The target was a bacterial protein of the pyridoxamine 5'-phosphate oxidase family: MNDSARPSFRSLDRDECMAILGRNSVGRIAYTSGNRVQIEPLSYVQHGAWLYGRTSNGSKLAATSTHWAPVAFEVDEVEAVFQWRSVVVHGGFYTLVDDGRADHDAEWWQGVQLLRGLIPDTFSGDDPVGFRTVLFRMAVQDVTGREAVPGRVPVLAVAAA

The starting design was a 63-residue minibinder: MEEEIRALFRAAAIKNGLDDLLDMVDNGDDIFEVADKAFDLAEKYDLGDDPSLRKGLYLYIRR

Backbone model:
């Protein structure tokens, strides 16, 4: 039954979630550091099954893991209290390095190219956040999404018009 | 560290025939301008698999 007077909520499928990830550039990453859950905003580029970003050397995020760390990432698009989409990703967090291993080096270079595609001044002399020298990528392993759609506002004709 | 970056860019420039980059390194141009050129040429000529160029860019980013 469709009750057009009430907001409705639905689960998004993977393609819808990936589309939301692909058209946005800012989200929030959640991770553990010591005994605390941390959350911080993060610029990113989605490419295939990966989210690429950068952070500063010595940050809590950069220190979370050098190989595998379970993190969560959330992106949303909000128009109103009952009109929004939200995507949550769970997956591994990997810093990217050029260490002479061909697969690591290629992934690092790919990350550089993707981030420069988002913000062309990335790593240039004009880079506004040049202190963010650590590249990373996060695997989109588990993705879930929700959408809220507003109900039809009751026309006052029901009451008095 | 800057000297190492310049040496890597120089080696890559010679290996790949990047005369503009080689001239900039040999002229002692500002490292930011040299690195900007190296990024441009790496993208333009798809040289991301050249180890010297890539390591030079990596060290530059991490400087």
């Amino acid at each position: 039954m469709n009750d057009s007077a009430r907001p409705s909520f639905r689960s998004l499928d993977r393609d819808e979630c990936m589309a939301i990830l692909g058209r946005n550039s800012v989200g929030r990453i959640a991770y553990t550091s010591g005994n605390r859950v941390q959350i911080e905003p993060l610029s990113y580029v989605q490419h295939g099954a990966w989210l690429y970003g950068r952070t500063s050397n010595g940050s809590k995020l950069a220190a979370t893991s050098t190989h595998w760390a379970p993190v969560a990432f959330e992106v949303d698009e909000v128009e109103a209290v009952f009109q929004w989409r939200s995507v949550v990703v769970h997956g591994g967090f990997y810093t990217l390095v050029d260490d002479g291993r061909a697969d690591h080096d290629a992934e690092w270079w790919q990350g550089v190219q993707l981030l420069r595609g988002l913000i062309p001044d990335t790593f240039s002399g004009d880079d506004p956040v040049g202190f963010r020298t650590v590249l990373f990528r996060m695997a989109v392993q588990d993705v879930t999404g929700r959408e809220a759609v507003p109900g039809r506002v009751p026309v006052l004709a029901v009451a008095a018009a | 560290m800057e000297e190492e970056i310049r040496a890597l860019f120089r080696a890559a420039a010679i290996k790949n025939g990047l005369d503009d980059l080689l001239d900039m390194v040999d002229n002692g141009d500002d490292i930011f301008e040299v690195a900007d050129k190296a990024f441009d040429l790496a993208e333009k000529y798809d040289l991301g698999d050249d180890p010297s160029l890539r390591k030079g860019l990596y060290l530059y980013i991490r400087r």

The site centered on a helical stretch of the target carrying Asp105, Trp108, Trp109, Val112, Gln113 and Arg116. Around it lay loop residues including Val97, Asp98, Phe123, Ser124, Gly125 and Thr133, and the binder faced this surface with its third and fourth helices. All structures and outcomes described here were computed, and none was measured in a lab.

Round one put leucine in place of the binder's Ile61, a fourth-helix residue that rested against the target's Trp108, Phe123 and Thr133. The mutant was predicted to bind worse than the start and had no reliable pose. Leucine is the same size as isoleucine but branches farther from the backbone, so shape probably mattered here.

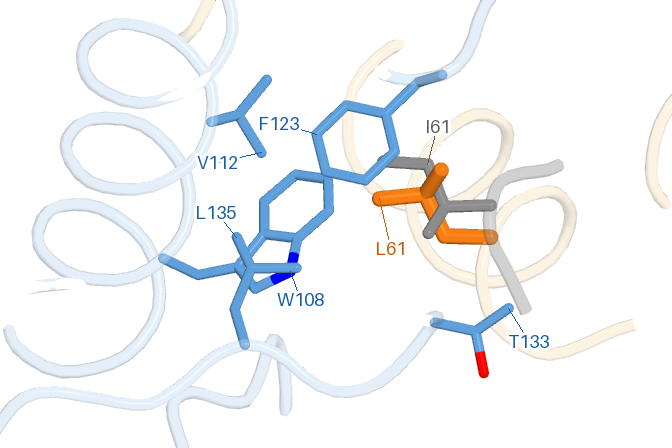
Leucine in place of Ile61 near the target's Trp108, Phe123 and Thr133, with the old side chain gray, the new one orange and target residues blue. Here and below, any dashes link polar atoms that lie close in one sampled model; the text counts only contacts that most of the models share.

Round two combined methionine in place of Phe32, asparagine in place of Asp36 and methionine in place of Arg54. Phe32 and Asp36, on the third helix, had touched the target's Gly125 and Ser124, respectively. Arg54, on the fourth, had lain against Trp108 and formed salt bridges with Asp98 and Asp105. The design scored below the start, and its placement was uncertain. Losing the salt bridges was a plausible cause, though no mutation was tested alone.

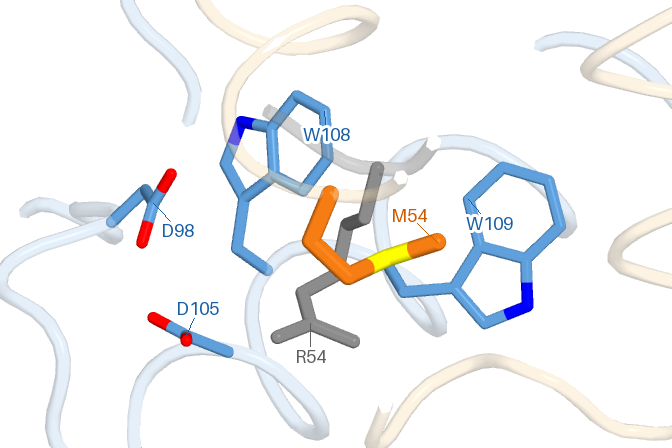
Methionine in place of Arg54, with the target's Asp98, Asp105, Trp108 and Trp109.

Next came phenylalanine in place of Gly48, a binder loop residue that grazed the target's Trp109. The predicted effect was strongly negative, with no dependable pose. The loop may have needed glycine's backbone freedom, or lacked room for a side chain.

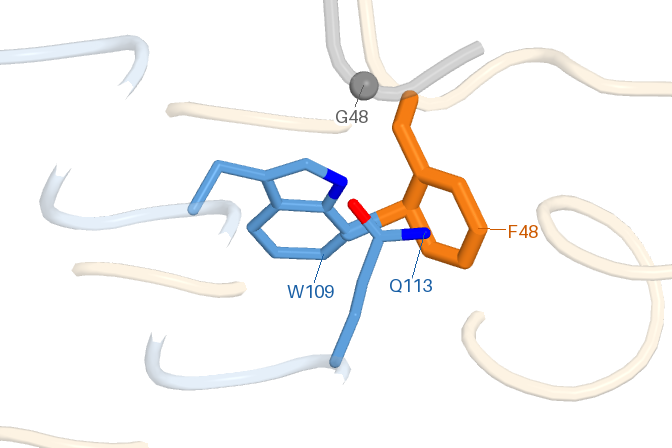
Phenylalanine in place of Gly48, with the target's Trp109 and Gln113.

Round four tried tryptophan in place of Ala42, which sat on the third helix against the target's Trp109. This was predicted to diminish binding, and the binder could not be placed with confidence. Alanine lets a helix approach an aromatic ring closely, and a bulky replacement likely got in the way.

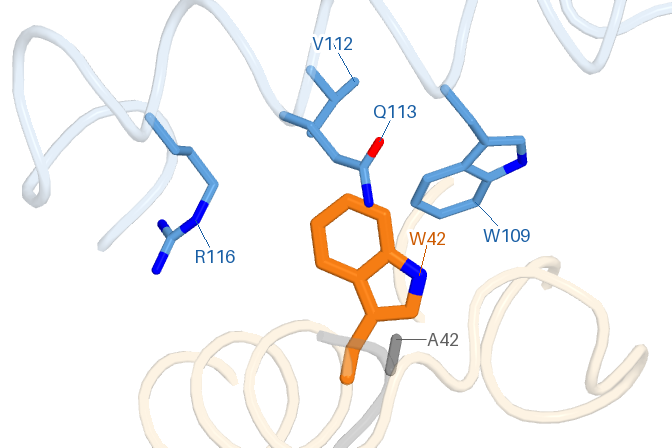
Tryptophan in place of Ala42, with the target's Trp109, Val112, Gln113 and Arg116.

Round five put tyrosine in place of Phe32, Ala42 and Arg62, which had contacted the target's Gly125, Trp109 and Thr133, respectively. It scored far below the start and gave no trustworthy pose. Crowding at position 42 would fit the previous round, but the other tyrosines could have contributed.

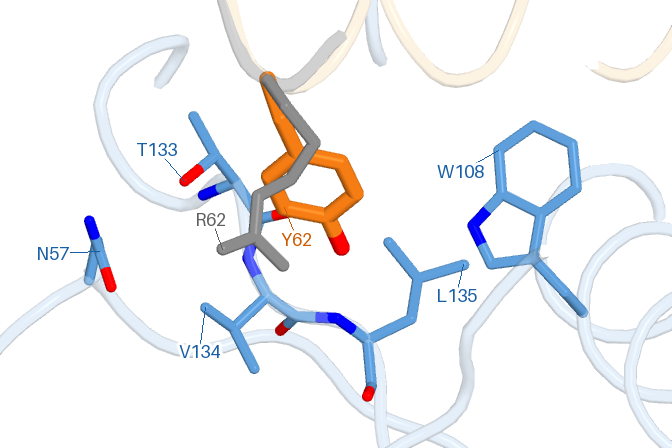
Tyrosine in place of Arg62, laid onto the earlier design's pose, near the target's Trp108, Thr133 and Val134.

Round six paired histidine in place of Phe32, beside the target's Gly125, with valine in place of Ile61, against Trp108, Phe123 and Thr133. The pair was predicted to bind better and became the current lead. Both new residues kept their predecessors' partners, so the contacts did not explain the gain or say which mutation supplied it. Valine does share isoleucine's branching next to the backbone, which may have suited that spot.

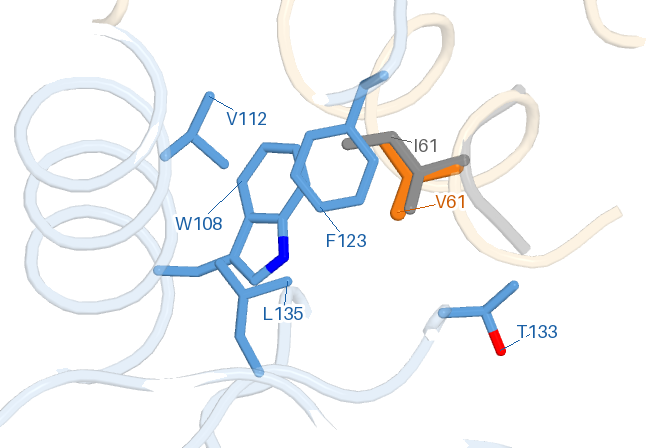
Valine in place of Ile61, with the target's Trp108, Phe123 and Thr133.

Round seven introduced histidine in place of Lys55, a fourth-helix residue that hydrogen-bonded to the backbone of the target's Asp98. The predicted effect was positive, and His55 joined the current lead. It also hydrogen-bonded to Asp98, perhaps at less cost in lost motion than the long, flexible lysine.

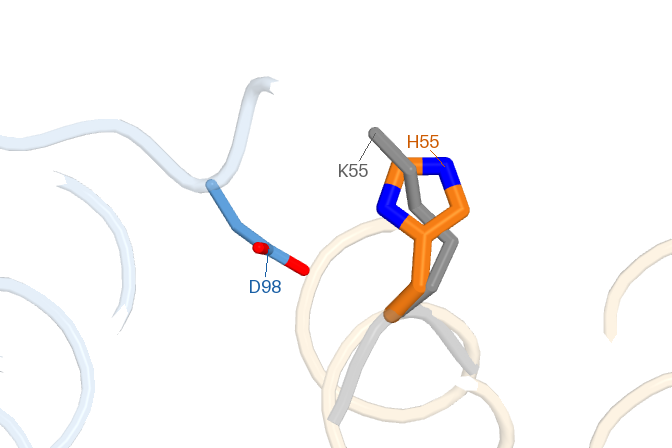
Histidine in place of Lys55, with the target's Asp98.

In round eight, asparagine went in place of both Asp40 and Glu43, and leucine in place of Val61. In the current lead, both third-helix acids formed salt bridges with the target's Arg116, while Val61 met Trp108, Phe123 and Thr133. The variant was predicted to bind far worse. Asn40 only brushed Arg116, Asn43 hydrogen-bonded to Gln113 instead, and Leu61 lost Thr133. The binder's Asp36 also lost a hydrogen bond to the backbone of the target's Gly125. Both the missing charges and leucine's shape were plausible causes.

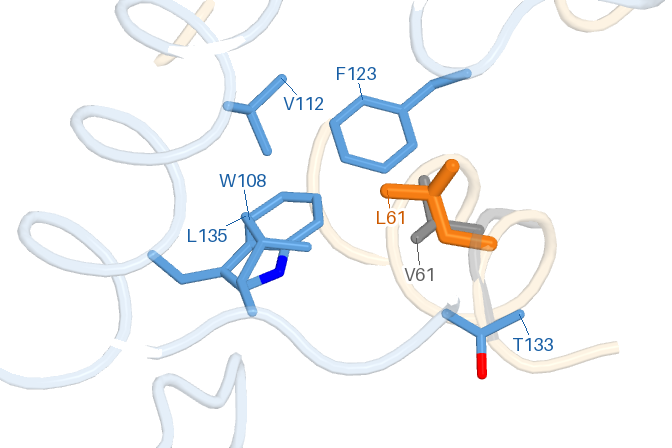
Leucine in place of Val61, with the target's Trp108, Phe123 and Thr133.

Round nine placed lysine in place of Glu4 and Ala11, first-helix residues with no lasting target contact. Predicted binding was essentially unchanged, and the current lead stayed. Neither lysine engaged the target, which probably explained the indifference.

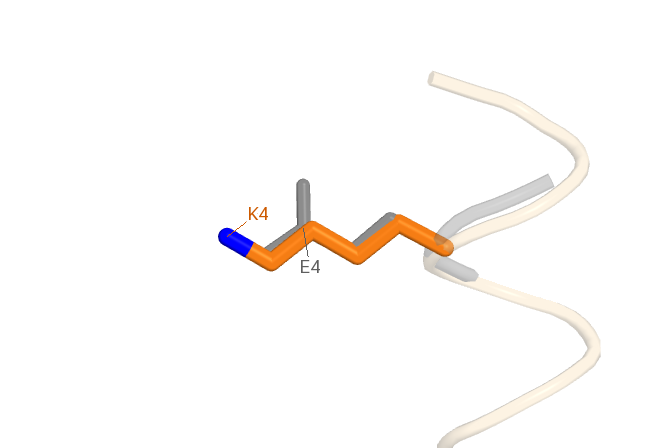
Lysine in place of Glu4, with no target residue close enough to draw.

Round ten brought alanine in place of Phe39, arginine in place of Tyr60 and proline in place of Arg62. Phe39 had nestled among the target's Trp109, Val112, Arg116 and Phe123. Tyr60 had skimmed Phe123, Ser124 and Gly125, and Arg62 had just reached Thr133. The result scored far below the current lead, with no settled pose. Removing the central ring likely left a gap, and proline may have disturbed the end of the fourth helix.

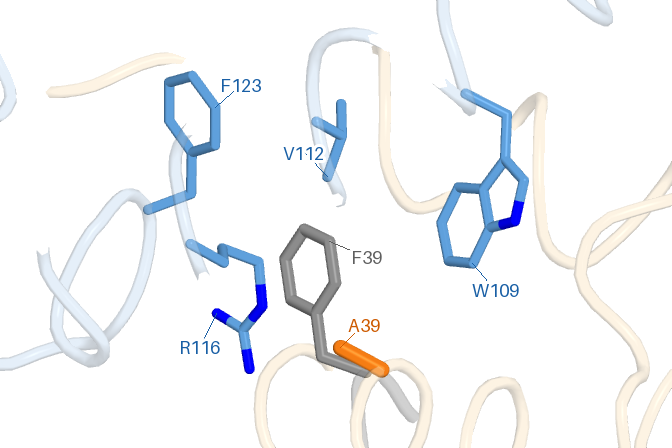
Alanine in place of Phe39, laid onto the earlier design's pose, with the target's Trp109, Val112, Arg116 and Phe123.

Round eleven tested only leucine in place of Phe39, the third-helix residue amid that same group of target side chains. It was predicted to diminish binding sharply, again without a reliable pose. Being hydrophobic was apparently not enough, and the pocket seemed to need phenylalanine's broad, flat ring.

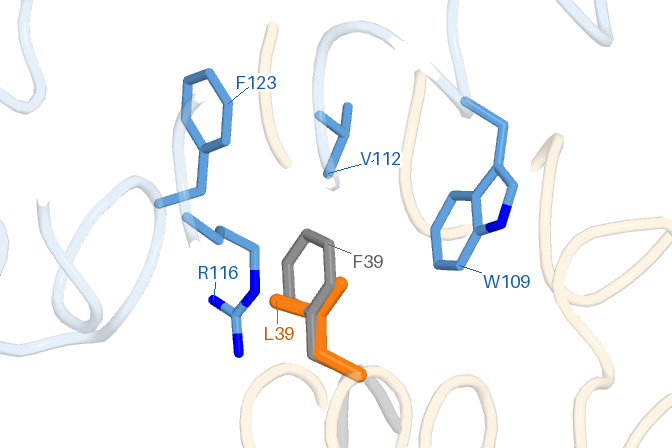
Leucine in place of Phe39, laid onto the earlier design's pose, with the target's Trp109, Val112, Arg116 and Phe123.

Round twelve used valine in place of Ala42, against the target's Trp109, and glutamine in place of His55, hydrogen-bonded to Asp98. The predicted effect was strongly negative. Val42 still leaned on Trp109, but Gln55 lost the hydrogen bond and hardly reached Asp98. That loss, the extra bulk at position 42, or both may have been responsible.

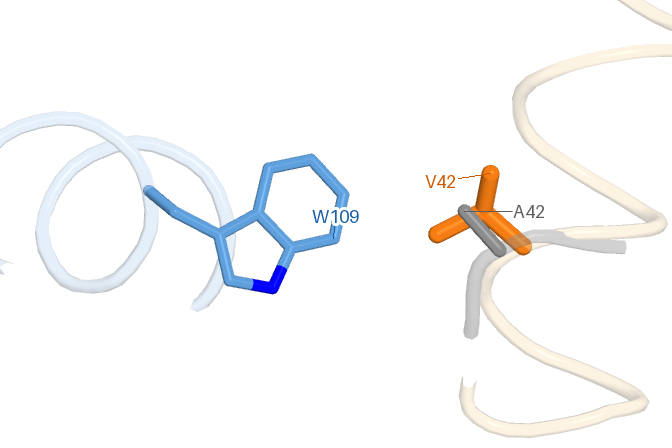
Valine in place of Ala42, with the target's Trp109.

Round thirteen combined aspartate in place of Gly48, glutamate in place of Arg54 and arginine in place of Tyr58. Gly48 had bordered the target's Trp109, Arg54 had paired with Asp98 and Asp105, and Tyr58 had covered Val97, Asp98 and Trp108 from the fourth helix. The design was predicted to bind far worse, and its pose was unresolved. Glutamate would likely repel the target's aspartates, though the lost glycine and aromatic ring were also suspects.

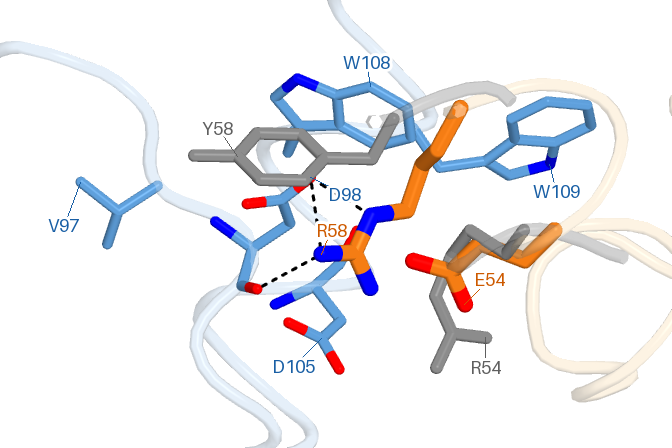
Arginine in place of Tyr58 and glutamate in place of Arg54, with the target's Val97, Asp98, Asp105 and Trp108.

Round fourteen tried lysine in place of Ala11 by itself, at a position away from the interface. It scored about level with the current lead and was not kept. Lys11 made no steady contact. The binder's His32 came away from the target's Gly125, suggesting that this contact mattered little.

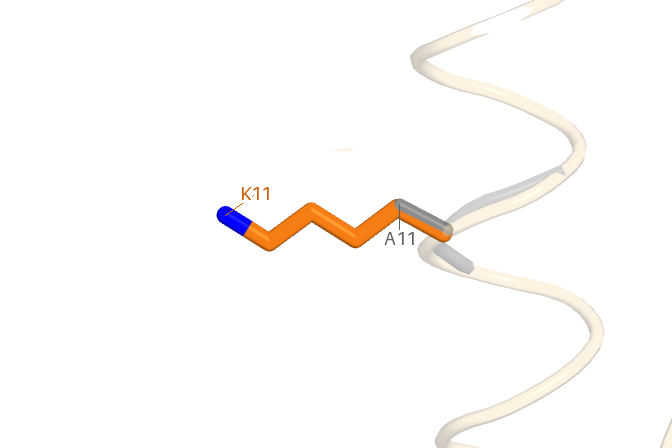
Lysine in place of Ala11, with no target residue near enough to show.

Round fifteen put tryptophan in place of Gly48, lysine in place of Leu57 and asparagine in place of Tyr58. Gly48 had lain at the edge of the target's Trp109, Leu57 directly against it, and Tyr58 against Val97, Asp98 and Trp108. The variant scored far below the current lead and could not be positioned reliably. Polar side chains probably covered the target's tryptophans poorly, but replacing Gly48 had been costly even alone.

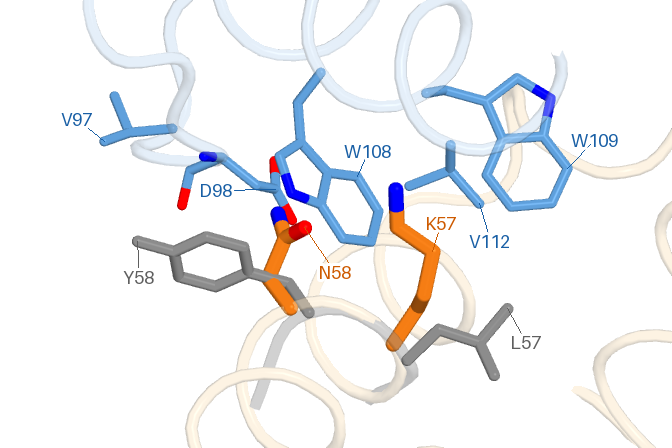
Asparagine in place of Tyr58 and lysine in place of Leu57, laid onto the earlier design's pose, with the target's Val97, Trp108 and Trp109.

Round sixteen again used lysine in place of Glu4 and Ala11, now with glutamine in place of Arg63 at the binder's tip. None of the old residues had held a steady target contact. The combination was predicted to boost binding and became the current lead. The lysines stayed clear of the target, while Gln63 lightly touched Thr133. Since the lysine pair had been neutral in round nine, the comparison pointed to Gln63, though so faint a contact hardly explained the gain.

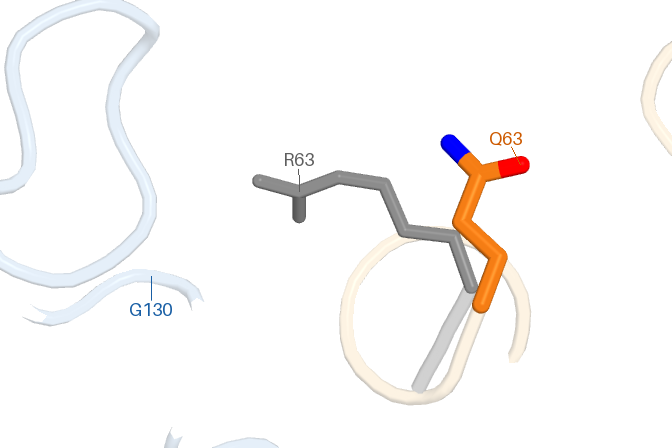
Glutamine in place of Arg63, with the target's Gly130.

That design was the best overall, carrying Lys4, Lys11, His32, His55, Val61 and Gln63. It was predicted to bind far better than the start, with a confidently modelled interface: MEEKIRALFRKAAIKNGLDDLLDMVDNGDDIHEVADKAFDLAEKYDLGDDPSLRHGLYLYVRQ

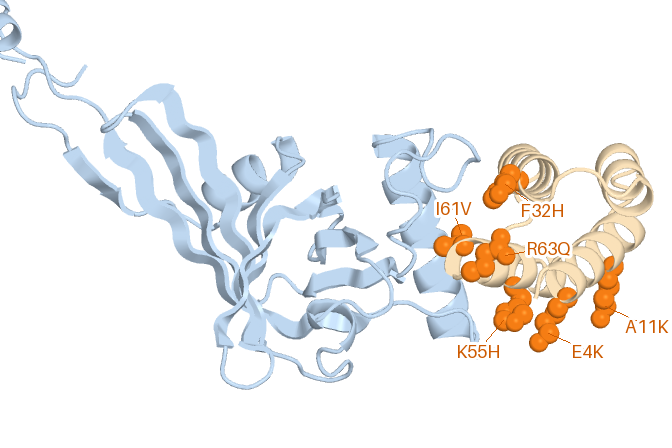
The final complex, with the target pale blue, the binder pale orange and side chains that differ from the start as orange spheres.

For this target, the predictions favored close, well-shaped cover for its aromatic residues. On the binder, that meant phenylalanine at 39 among the target's Trp109, Val112, Arg116 and Phe123, a small alanine at 42 against Trp109, and valine or isoleucine at 61 against Trp108, Phe123 and Thr133. Leu57 and Tyr58 completed the cover over the tryptophans, though neither was tested alone.

Around this core, the favored designs kept binder Arg54 by the target's Asp98 and Asp105, binder His55 by Asp98, and acidic side chains at 40 and 43 near Arg116. Binder Asp36 and Arg62 held the edges at the target's Ser124 and Thr133, and glutamine was preferred to arginine at 63. The predictions argued against shrinking Phe39, enlarging Ala42, replacing Gly48 or using leucine at 61 and, on evidence from combined mutations only, against removing the salt bridges.